The site on the glycine cleavage system H protein from Desulforamulus ferrireducens posed a problem of mixed chemistry. Valine, proline and tyrosine side chains lay among acidic residues and exposed backbone, so a binder had to cover nonpolar surface without stranding the polar groups beside it. The structures and binding outcomes described here were computed by a structure prediction model, and none was measured.

Target sequence: MEVKMKKYSKEHQWIEVMGNRGRMGITKFASEQLGNIVYLELPTVGDQTTANEPMTIVESVKSSSDVYSPVSGEVVAVNEELGDAPELLNEDPEGKAWIAEILLDNPVELEDLMTEEEYFDFIK

Starting binder sequence: SYEEQLEILHEILRELQKEYKAAKELRREHPGDKEIATRVLELLMAMDEVVDAVQNVYKELIREENGGHHHHQ

Co-folded model of the target and the binder:
């Protein structure tokens, strides 16, 4: 039986963690605020992330937004599909449009993130 | 076919994205150059049009898969 934990940041990223790895992306709220997303820089496998520091950028006609990492670690996979189809970030931001998978350096950092319920209260 | 249309649109989008990235770099290097700034805006708007077209193709694919009618079981 797999145990998954989903957490949210104040910068509107989500991370879903299983074991010592987590997939991350932008929340549905962030996607809606941006409008049609037309451009994304993908991180590179091997990149080091630092919690609460920018790891990439997404852009729409309305705005350009840094995507912060929710955790410190190493990028071990990226969603190559997003390079070709950034519109997935609007269609299914918390599912098919995961951006990067991170091998966690410091799992205690997850305690600083919000549960889904806390996040929904935060964006009210 | 709709799949062929999506492939073409995504190829166009990818090329526009490359040009956009390069144009933004030039704008950073030449702040105040109105021709570069105009080019950046033109590329951004072109990408938005392509994404809209992709969304329209997806809508047509979904409509064909469902038979183009509203119904309940």
């Amino acid at each position: 039986m797999e145990v998954k934990m989903k957490k949210y940041s104040k910068e509107h990223q989500w991370i879903e963690v299983m074991g010592n790895r987590g997939r991350m992306g932008i929340t549905k709220f962030a996607s809606e605020q941006l409008g049609n997303i037309v451009y994304l820089e993908l991180p590179t496998v091997g990149d080091q992330t630092t919690a609460n520091e920018p790891m990439t950028i997404v852009e729409s006609v309305k705005s350009s937004s840094d995507v912060y990492s929710p955790v410190s670690g190493e990028v071990v996979a990226v969603n190559e599909e997003l390079g070709d189809a950034p519109e997935l970030l609007n269609e299914d931001p918390e599912g098919k449009a995961w951006i990067a998978e991170i091998l966690l350096d410091n799992p205690v950092e997850l305690e600083d993130l919000m549960t889904e319920e806390e996040y929904f209260d935060f964006i009210k | 076919s709709y799949e062929e249309q999506l492939e073409i649109l995504h190829e166009i989008l990818r090329e526009l994205q490359k040009e956009y990235k390069a144009a933004k770099e030039l704008r950073r290097e030449h702040p105040g150059d109105k021709e570069i700034a105009t080019r950046v805006l033109e590329l951004l708007m072109a990408m938005d049009e392509v994404v809209d077209a992709v969304q329209n193709v997806y809508k047509e694919l979904i409509r064909e898969e469902n038979g183009g009618h509203h119904h309940h079981q």

The binder, a 73-residue minibinder, met the target with two helices. Each step edited the working design, the best so far, and was compared with it. Edited residues always belong to the binder, and their contact partners to the target.

## Step 1: Tyr20 to Gly

Changing Tyr20 to Gly in helix 1 was predicted to diminish binding sharply. The tyrosine had rested against target Tyr39 and Glu59 and hydrogen-bonded to the latter, whereas the variant could not be placed reliably. Glycine probably both emptied this contact and loosened the helix. Tyr20 was retained.

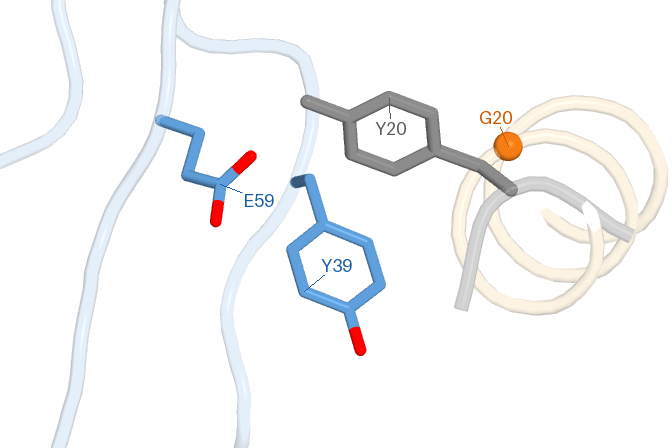
Tyr20 to Gly, overlaid on the earlier pose near target Tyr39 and Glu59, with the old side chain gray, the new residue orange and target residues blue. Here and below, any dashes link polar atoms that lie close in one sampled model; the discussion ignores those that don't recur across predictions.

## Step 2: Lys21 to Tyr, Lys24 to Ala, Asp48 to Arg

With Lys21 to Tyr and Lys24 to Ala in helix 1 and Asp48 to Arg in helix 2, predicted affinity was far lower, and the set was discarded. Lys21 had grazed target Tyr39 and Glu41, Lys24 had formed a salt bridge with Glu59, and Asp48 had touched Val61. No dependable pose remained. Losing the salt bridge may have mattered, but the edits were not separated.

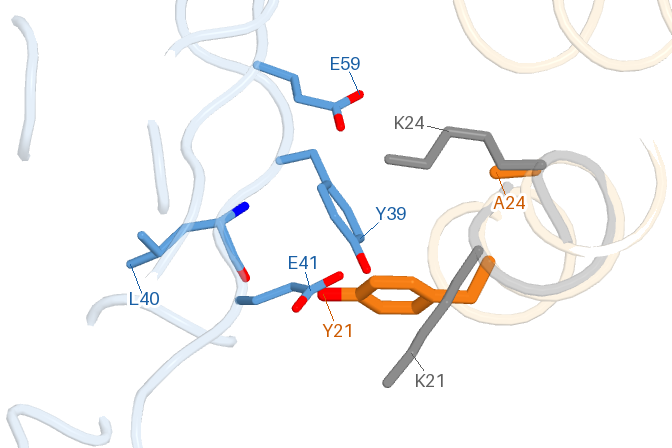
Lys21 to Tyr and Lys24 to Ala, overlaid on the earlier pose near target Tyr39, Glu41 and Glu59.

## Step 3: Asp52 to Tyr

Asp52 to Tyr, in helix 2, left predicted binding about the same and was not adopted. A hydrogen bond to target Asn36 gave way to a glancing contact, suggesting that this bond contributed little.

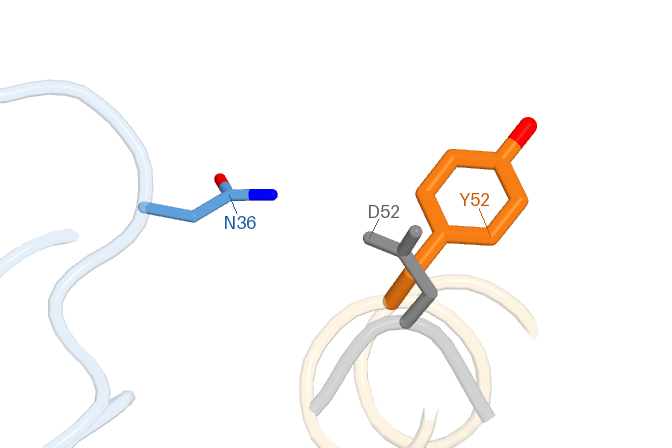
Asp52 to Tyr beside target Asn36.

## Step 4: Gln55 to Phe

Gln55 to Phe, in helix 2, was predicted to boost binding and entered the working design. Glutamine had only brushed target Glu91, while the ring lay against Asn36, Glu87 and Asn90. Even polar side chains offer carbon atoms and flat amide faces, which a broad ring could plausibly cover.

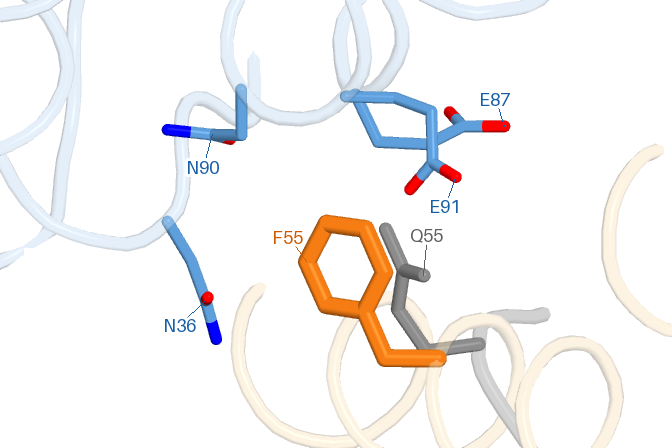
Gln55 to Phe with target Asn36, Glu87, Asn90 and Glu91.

## Step 5: Gln17 to Ala

The variant with Gln17 to Ala in helix 1 was predicted to bind much more weakly and was dropped. Glutamine had hydrogen-bonded to the backbone of target Val38 and leaned on Tyr39. Alanine is too short and nonpolar to do the same, which may explain why no convincing pose emerged.

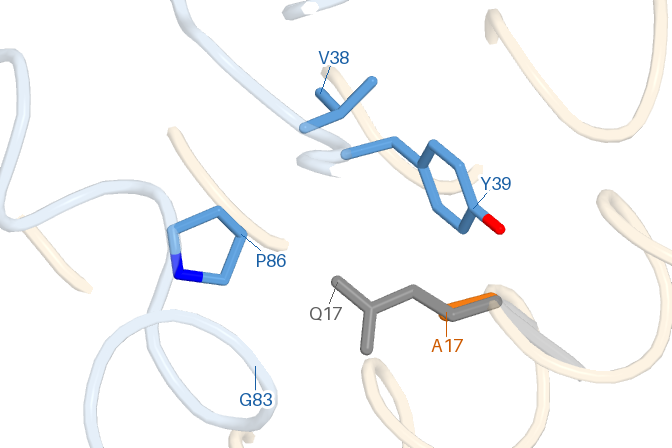
Gln17 to Ala, overlaid on the earlier pose near target Val38, Tyr39 and Pro86.

## Step 6: Gln17 to Arg

Predicted affinity was lower with Gln17 to Arg, so glutamine stayed. Arginine kept the bond to the target Val38 backbone and left Tyr39, instead bonding to the Asp84 backbone, touching Pro86 and pairing with Glu87. Binder Asp48 also gained a backbone hydrogen bond with target Asn36. However, binder His10, Leu13 and Arg14 lost their respective contacts with target Ala85, Pro86 and Asp84. The longer side chain apparently gained partners at its neighbors' expense.

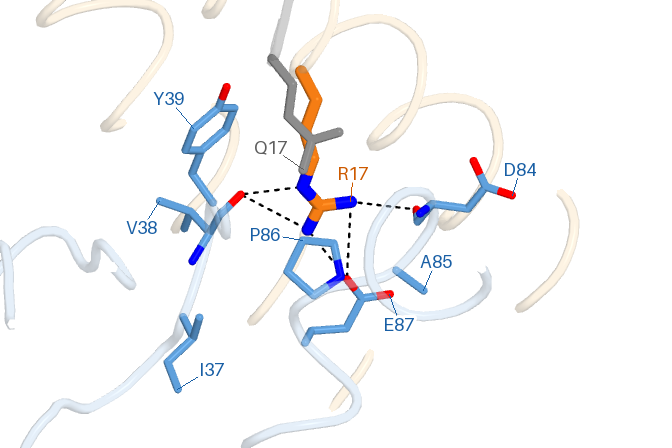
Gln17 to Arg with target Val38, Tyr39, Asp84, Pro86 and Glu87.

## Step 7: Tyr20 to Phe

With Tyr20 to Phe, the binder was predicted to bind more tightly, and the edit was carried forward. The ring still met target Tyr39 and Glu59 but lost its hydrogen bond to Glu59. The ring thus seemed to be the useful part, and the hydroxyl may not have repaid the cost of shedding its water.

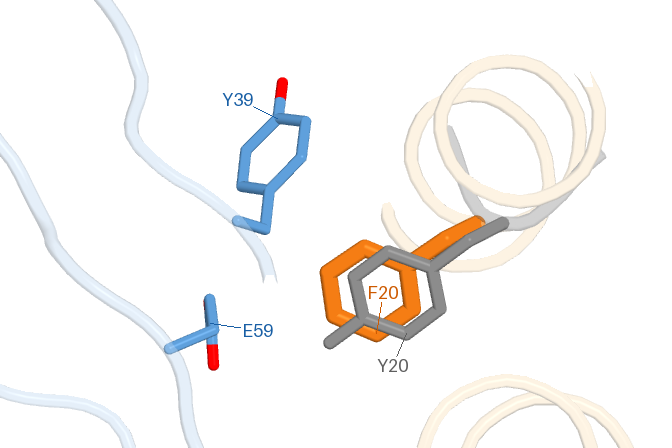
Tyr20 to Phe with target Tyr39 and Glu59.

## Step 8: Lys21 to Met, Leu44 to Phe, Phe55 to Ile

Lys21 to Met, together with Leu44 to Phe and Phe55 to Ile in helix 2, was predicted to diminish binding greatly and was rejected. Lys21 had skimmed target Tyr39, and Leu44 had skimmed Val38 and Glu59 through Val61. Phe55 had covered Asn36, Glu87, Asn90 and Glu91. The variant's placement was uncertain. Loss of that ring was one possible cause, and crowding at position 44 another.

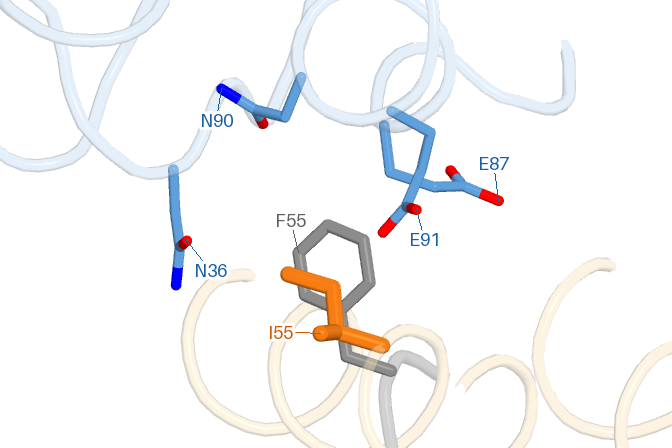
Phe55 to Ile with target Asn36, Glu87, Asn90 and Glu91.

## Step 9: Phe20 to Met, Tyr58 to Trp

Predicted affinity was much lower after Phe20 to Met and, in helix 2, Tyr58 to Trp, and neither was kept. Phe20 had lain against target Tyr39 and Glu59, while Tyr58 had hydrogen-bonded to Glu87 and touched Glu91. No trustworthy pose was found. Either methionine's flexibility or tryptophan's bulk could have spoiled the fit.

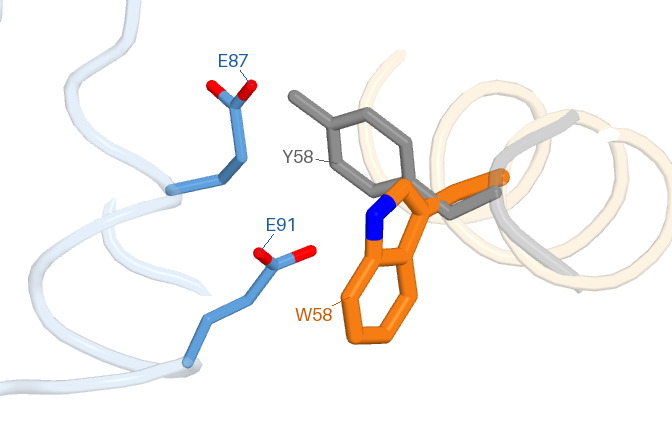
Tyr58 to Trp, overlaid on the earlier pose near target Glu87 and Glu91.

## Step 10: Met45 to Ile, Ile62 to Ala

Two helix 2 edits, Met45 to Ile and Ile62 to Ala, were together predicted to boost binding and joined the working design. Position 45 only grazed target Val61 before and after, and position 62 had no persistent partner. The contacts did not explain the gain.

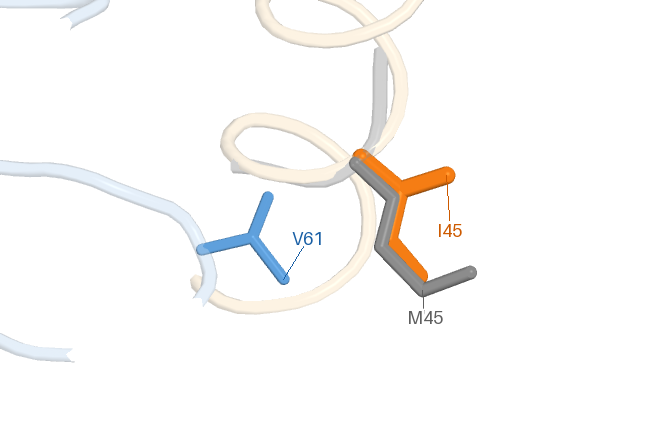
Met45 to Ile beside target Val61.

## Step 11: Lys21 to Gly, Val51 to Pro, Tyr58 to Ile

Combining Lys21 to Gly, Val51 to Pro and Tyr58 to Ile gave far lower predicted affinity, and the working design stood. Lys21 had brushed target Tyr39, Val51 in helix 2 had sat against Asn36 and Val38, and Tyr58 had engaged Glu87 and Glu91. The variant lacked a reliable pose. Glycine and proline both tend to disrupt helices, and isoleucine cannot replace a tyrosine's hydrogen bond, so any edit could have contributed.

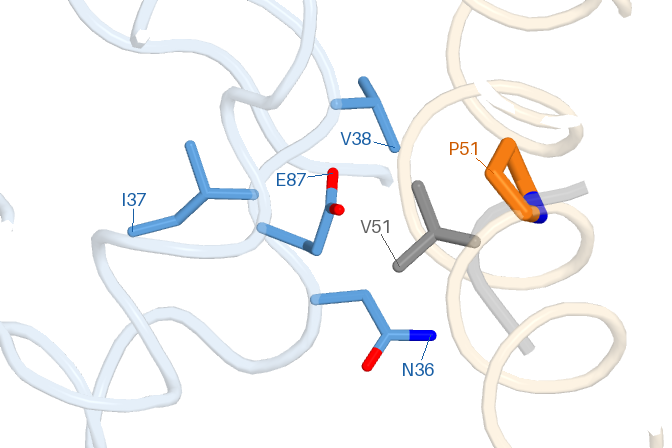
Val51 to Pro, overlaid on the earlier pose near target Asn36 and Val38.

## Step 12: Arg39 to Lys

Binder Arg39 to Lys, in helix 2, made no appreciable difference to predicted binding and was set aside. The charge was conserved, and neither side chain consistently reached the target.

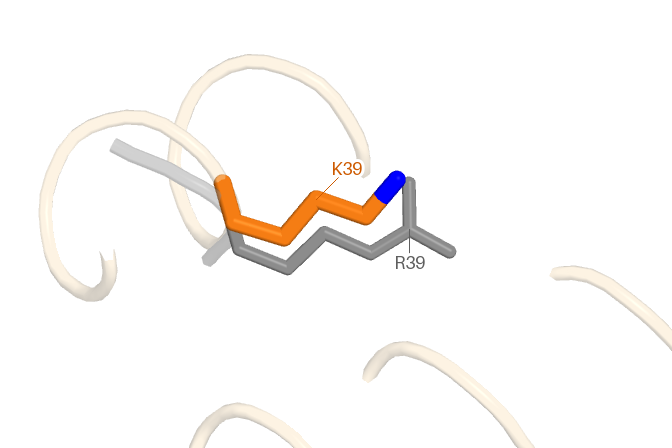
Arg39 to Lys, with no target residue close enough to be drawn.

## Step 13: Phe20 to Tyr, Ile45 to Met, Phe55 to Gln

A variant with Phe20 to Tyr, Ile45 to Met and Phe55 to Gln, all reversions, was predicted to bind far more weakly and was not kept. Tyr20 regained its hydrogen bond to target Glu59, and binder Met45 and Leu44 settled against Val61. Gln55 hydrogen-bonded to Asn36 but gave up the ring's broad coverage. As in steps 4 and 7, the phenylalanines appeared more valuable than the polar alternatives, though individual effects were unresolved here.

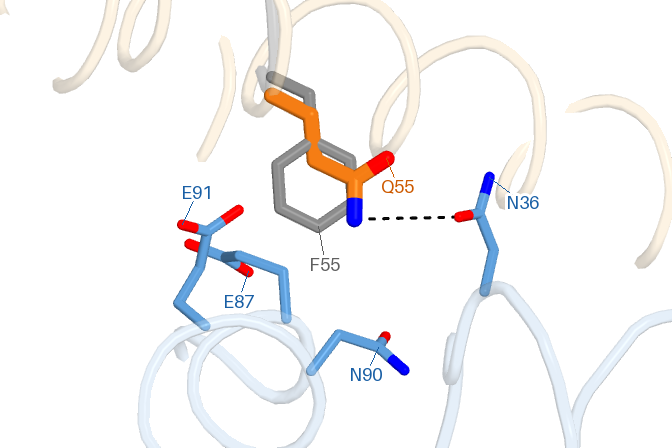
Phe55 to Gln with target Asn36, Glu87, Asn90 and Glu91.

## Step 14: Phe20 to Val, Asp48 to Tyr

Phe20 to Val with Asp48 to Tyr was predicted to diminish binding severely, and both were discarded. Phe20 had covered target Tyr39 and Glu59, and Asp48 had hydrogen-bonded to Asn36 while touching Val61. The resulting pose was unreliable. Valine may have been too short, tyrosine too large, or both.

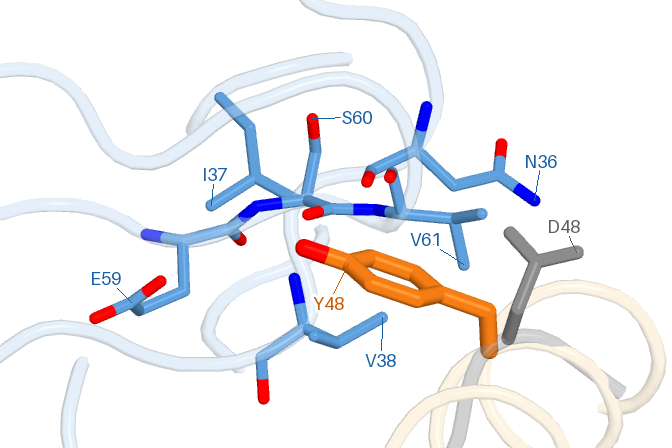
Asp48 to Tyr, overlaid on the earlier pose near target Asn36 and Val61.

## Step 15: His10 to Arg, Glu19 to Gln, Val54 to Ile

Predicted affinity was higher with His10 to Arg and Glu19 to Gln in helix 1 plus Val54 to Ile in helix 2, and all were adopted. Like histidine, Arg10 touched target Ala85, but it replaced a hydrogen bond to Glu87 with a salt bridge and also bonded to the Asp84 backbone. Position 54 stayed against Glu87, position 19 remained without a steady partner, and binder Asp48 added close contact with Asn36. More positive charge plausibly suited this acidic surface, but no edit was tested alone.

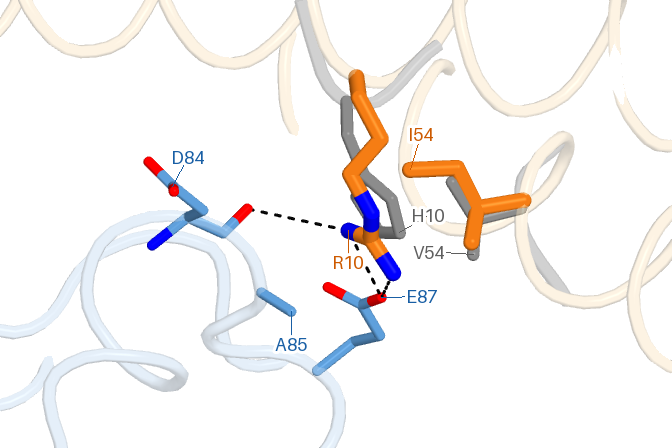
His10 to Arg and Val54 to Ile with target Asp84, Ala85 and Glu87.

## Step 16: Tyr58 to Lys

Predicted binding was essentially unchanged by Tyr58 to Lys, and tyrosine remained. Salt bridges to target Glu87 and Glu91 replaced the ring contacts and hydrogen bond, while binder Asp48 and Phe55 drew back from Asn36 and Asn90, respectively. The gains and losses seemed to cancel.

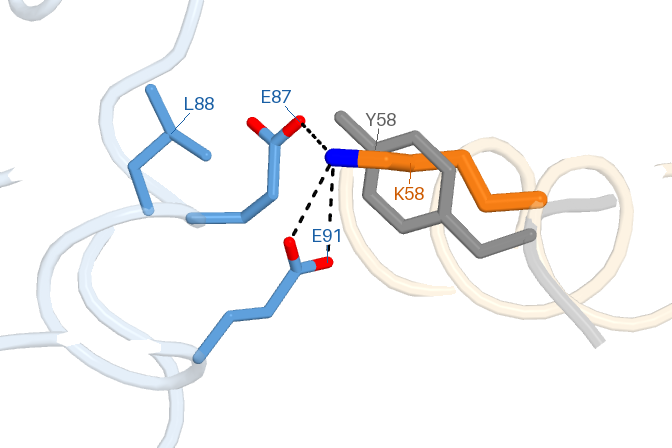
Tyr58 to Lys with target Glu87 and Glu91.

## Step 17: Leu13 to Lys

Leu13 to Lys, in helix 1, yielded a design predicted to bind much more weakly, which was rejected. Leucine had rested on target Pro86, whereas lysine turned to the Asp84 backbone and formed a salt bridge with Glu87. Binder Arg10 lost its own bridge to Glu87 and its Ala85 contact, and Val51 left target Val38. Lysine apparently abandoned a nonpolar contact only to compete with Arg10.

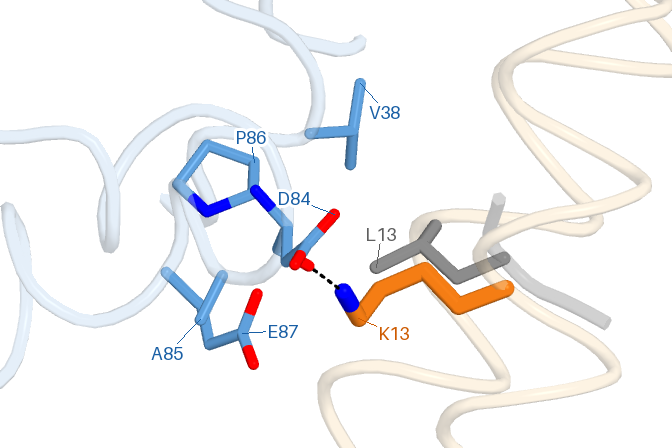
Leu13 to Lys with target Val38, Asp84, Ala85, Pro86 and Glu87.

## Step 18: Glu29 to Lys, Tyr58 to Lys

Pairing Glu29 to Lys in helix 1 with Tyr58 to Lys left predicted affinity roughly level, and neither was retained. Position 29 had no lasting target contact in either form. Lys58 again bridged target Glu87 and Glu91, with the same losses as in step 16, so positive charge away from the interface appeared to add nothing.

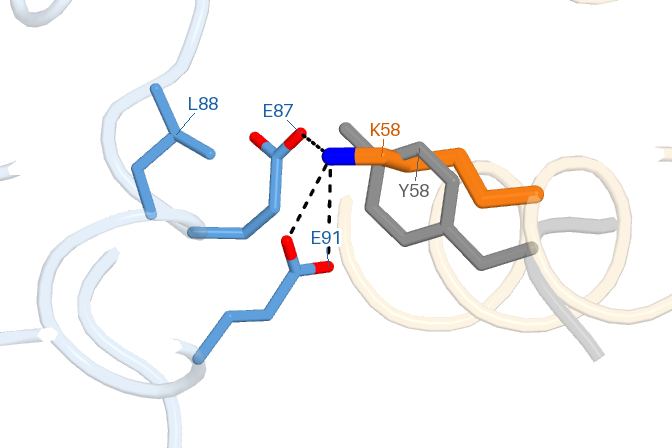
Tyr58 to Lys with target Glu87 and Glu91.

## Step 19: Leu13 to Thr

Leu13 to Thr was predicted to diminish binding, and leucine was kept. Threonine only skimmed target Pro86 and Asp84. Binder Arg14 gained contact with Asp84, but Asp48 drew back from Asn36 and Phe55 from Glu91. Since both lysine and threonine fell short, Pro86 seemed to need a sizeable nonpolar partner.

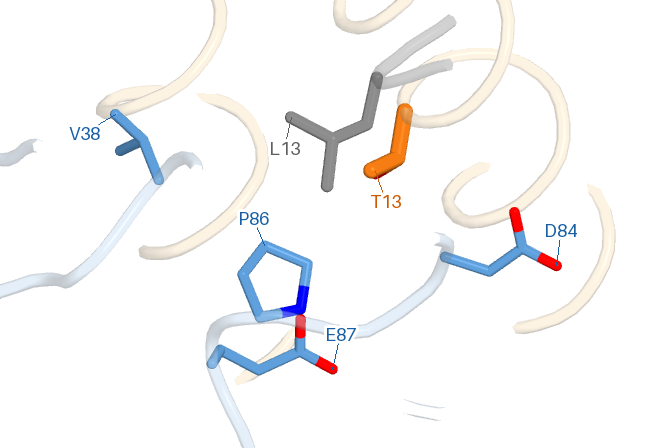
Leu13 to Thr with target Asp84, Pro86 and Glu87.

## What the predictions favored

The best design came from step 15 and carried His10 to Arg, Glu19 to Gln, Tyr20 to Phe, Met45 to Ile, Val54 to Ile, Gln55 to Phe and Ile62 to Ala. It was predicted to bind far more tightly than the starting design, with a confidently modelled interface.

Final binder sequence: SYEEQLEILREILRELQKQFKAAKELRREHPGDKEIATRVLELLIAMDEVVDAIFNVYKELAREENGGHHHHQ

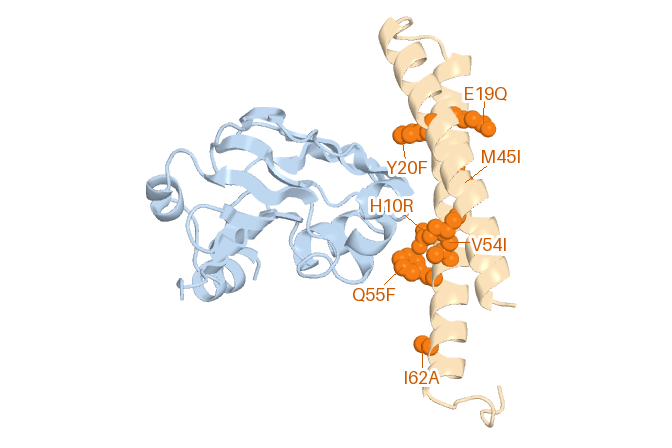
The whole final complex, with the target pale blue, the binder pale orange and side chains that differ from the start as orange spheres.

Single edits gave the clearest guidance. The predictions favored phenylalanine at binder position 20 against target Tyr39 and Glu59, and again at 55 across Asn36, Glu87, Asn90 and Glu91. They also favored leucine at 13 on Pro86 and glutamine at 17 to reach the Val38 backbone.

Other interface positions were less directly tested. Binder Met47 and Val51 covered target Val38, Ile54 lay against Glu87, and Asp48 met Asn36 and Val61, while Arg10 and Lys24 paired with Glu87 and Glu59, respectively. Position 58 accepted tyrosine or lysine, and 52 accepted aspartate or tyrosine.

The predictions argued against stripping the side chain at 17 or 20, making 13 polar, or adding a cation at 13 or 17 that displaced neighboring contacts. Despite the site's acidity, they favored well-fitted rings and nonpolar side chains, with polar groups placed where they could reach a partner without disturbing that fit.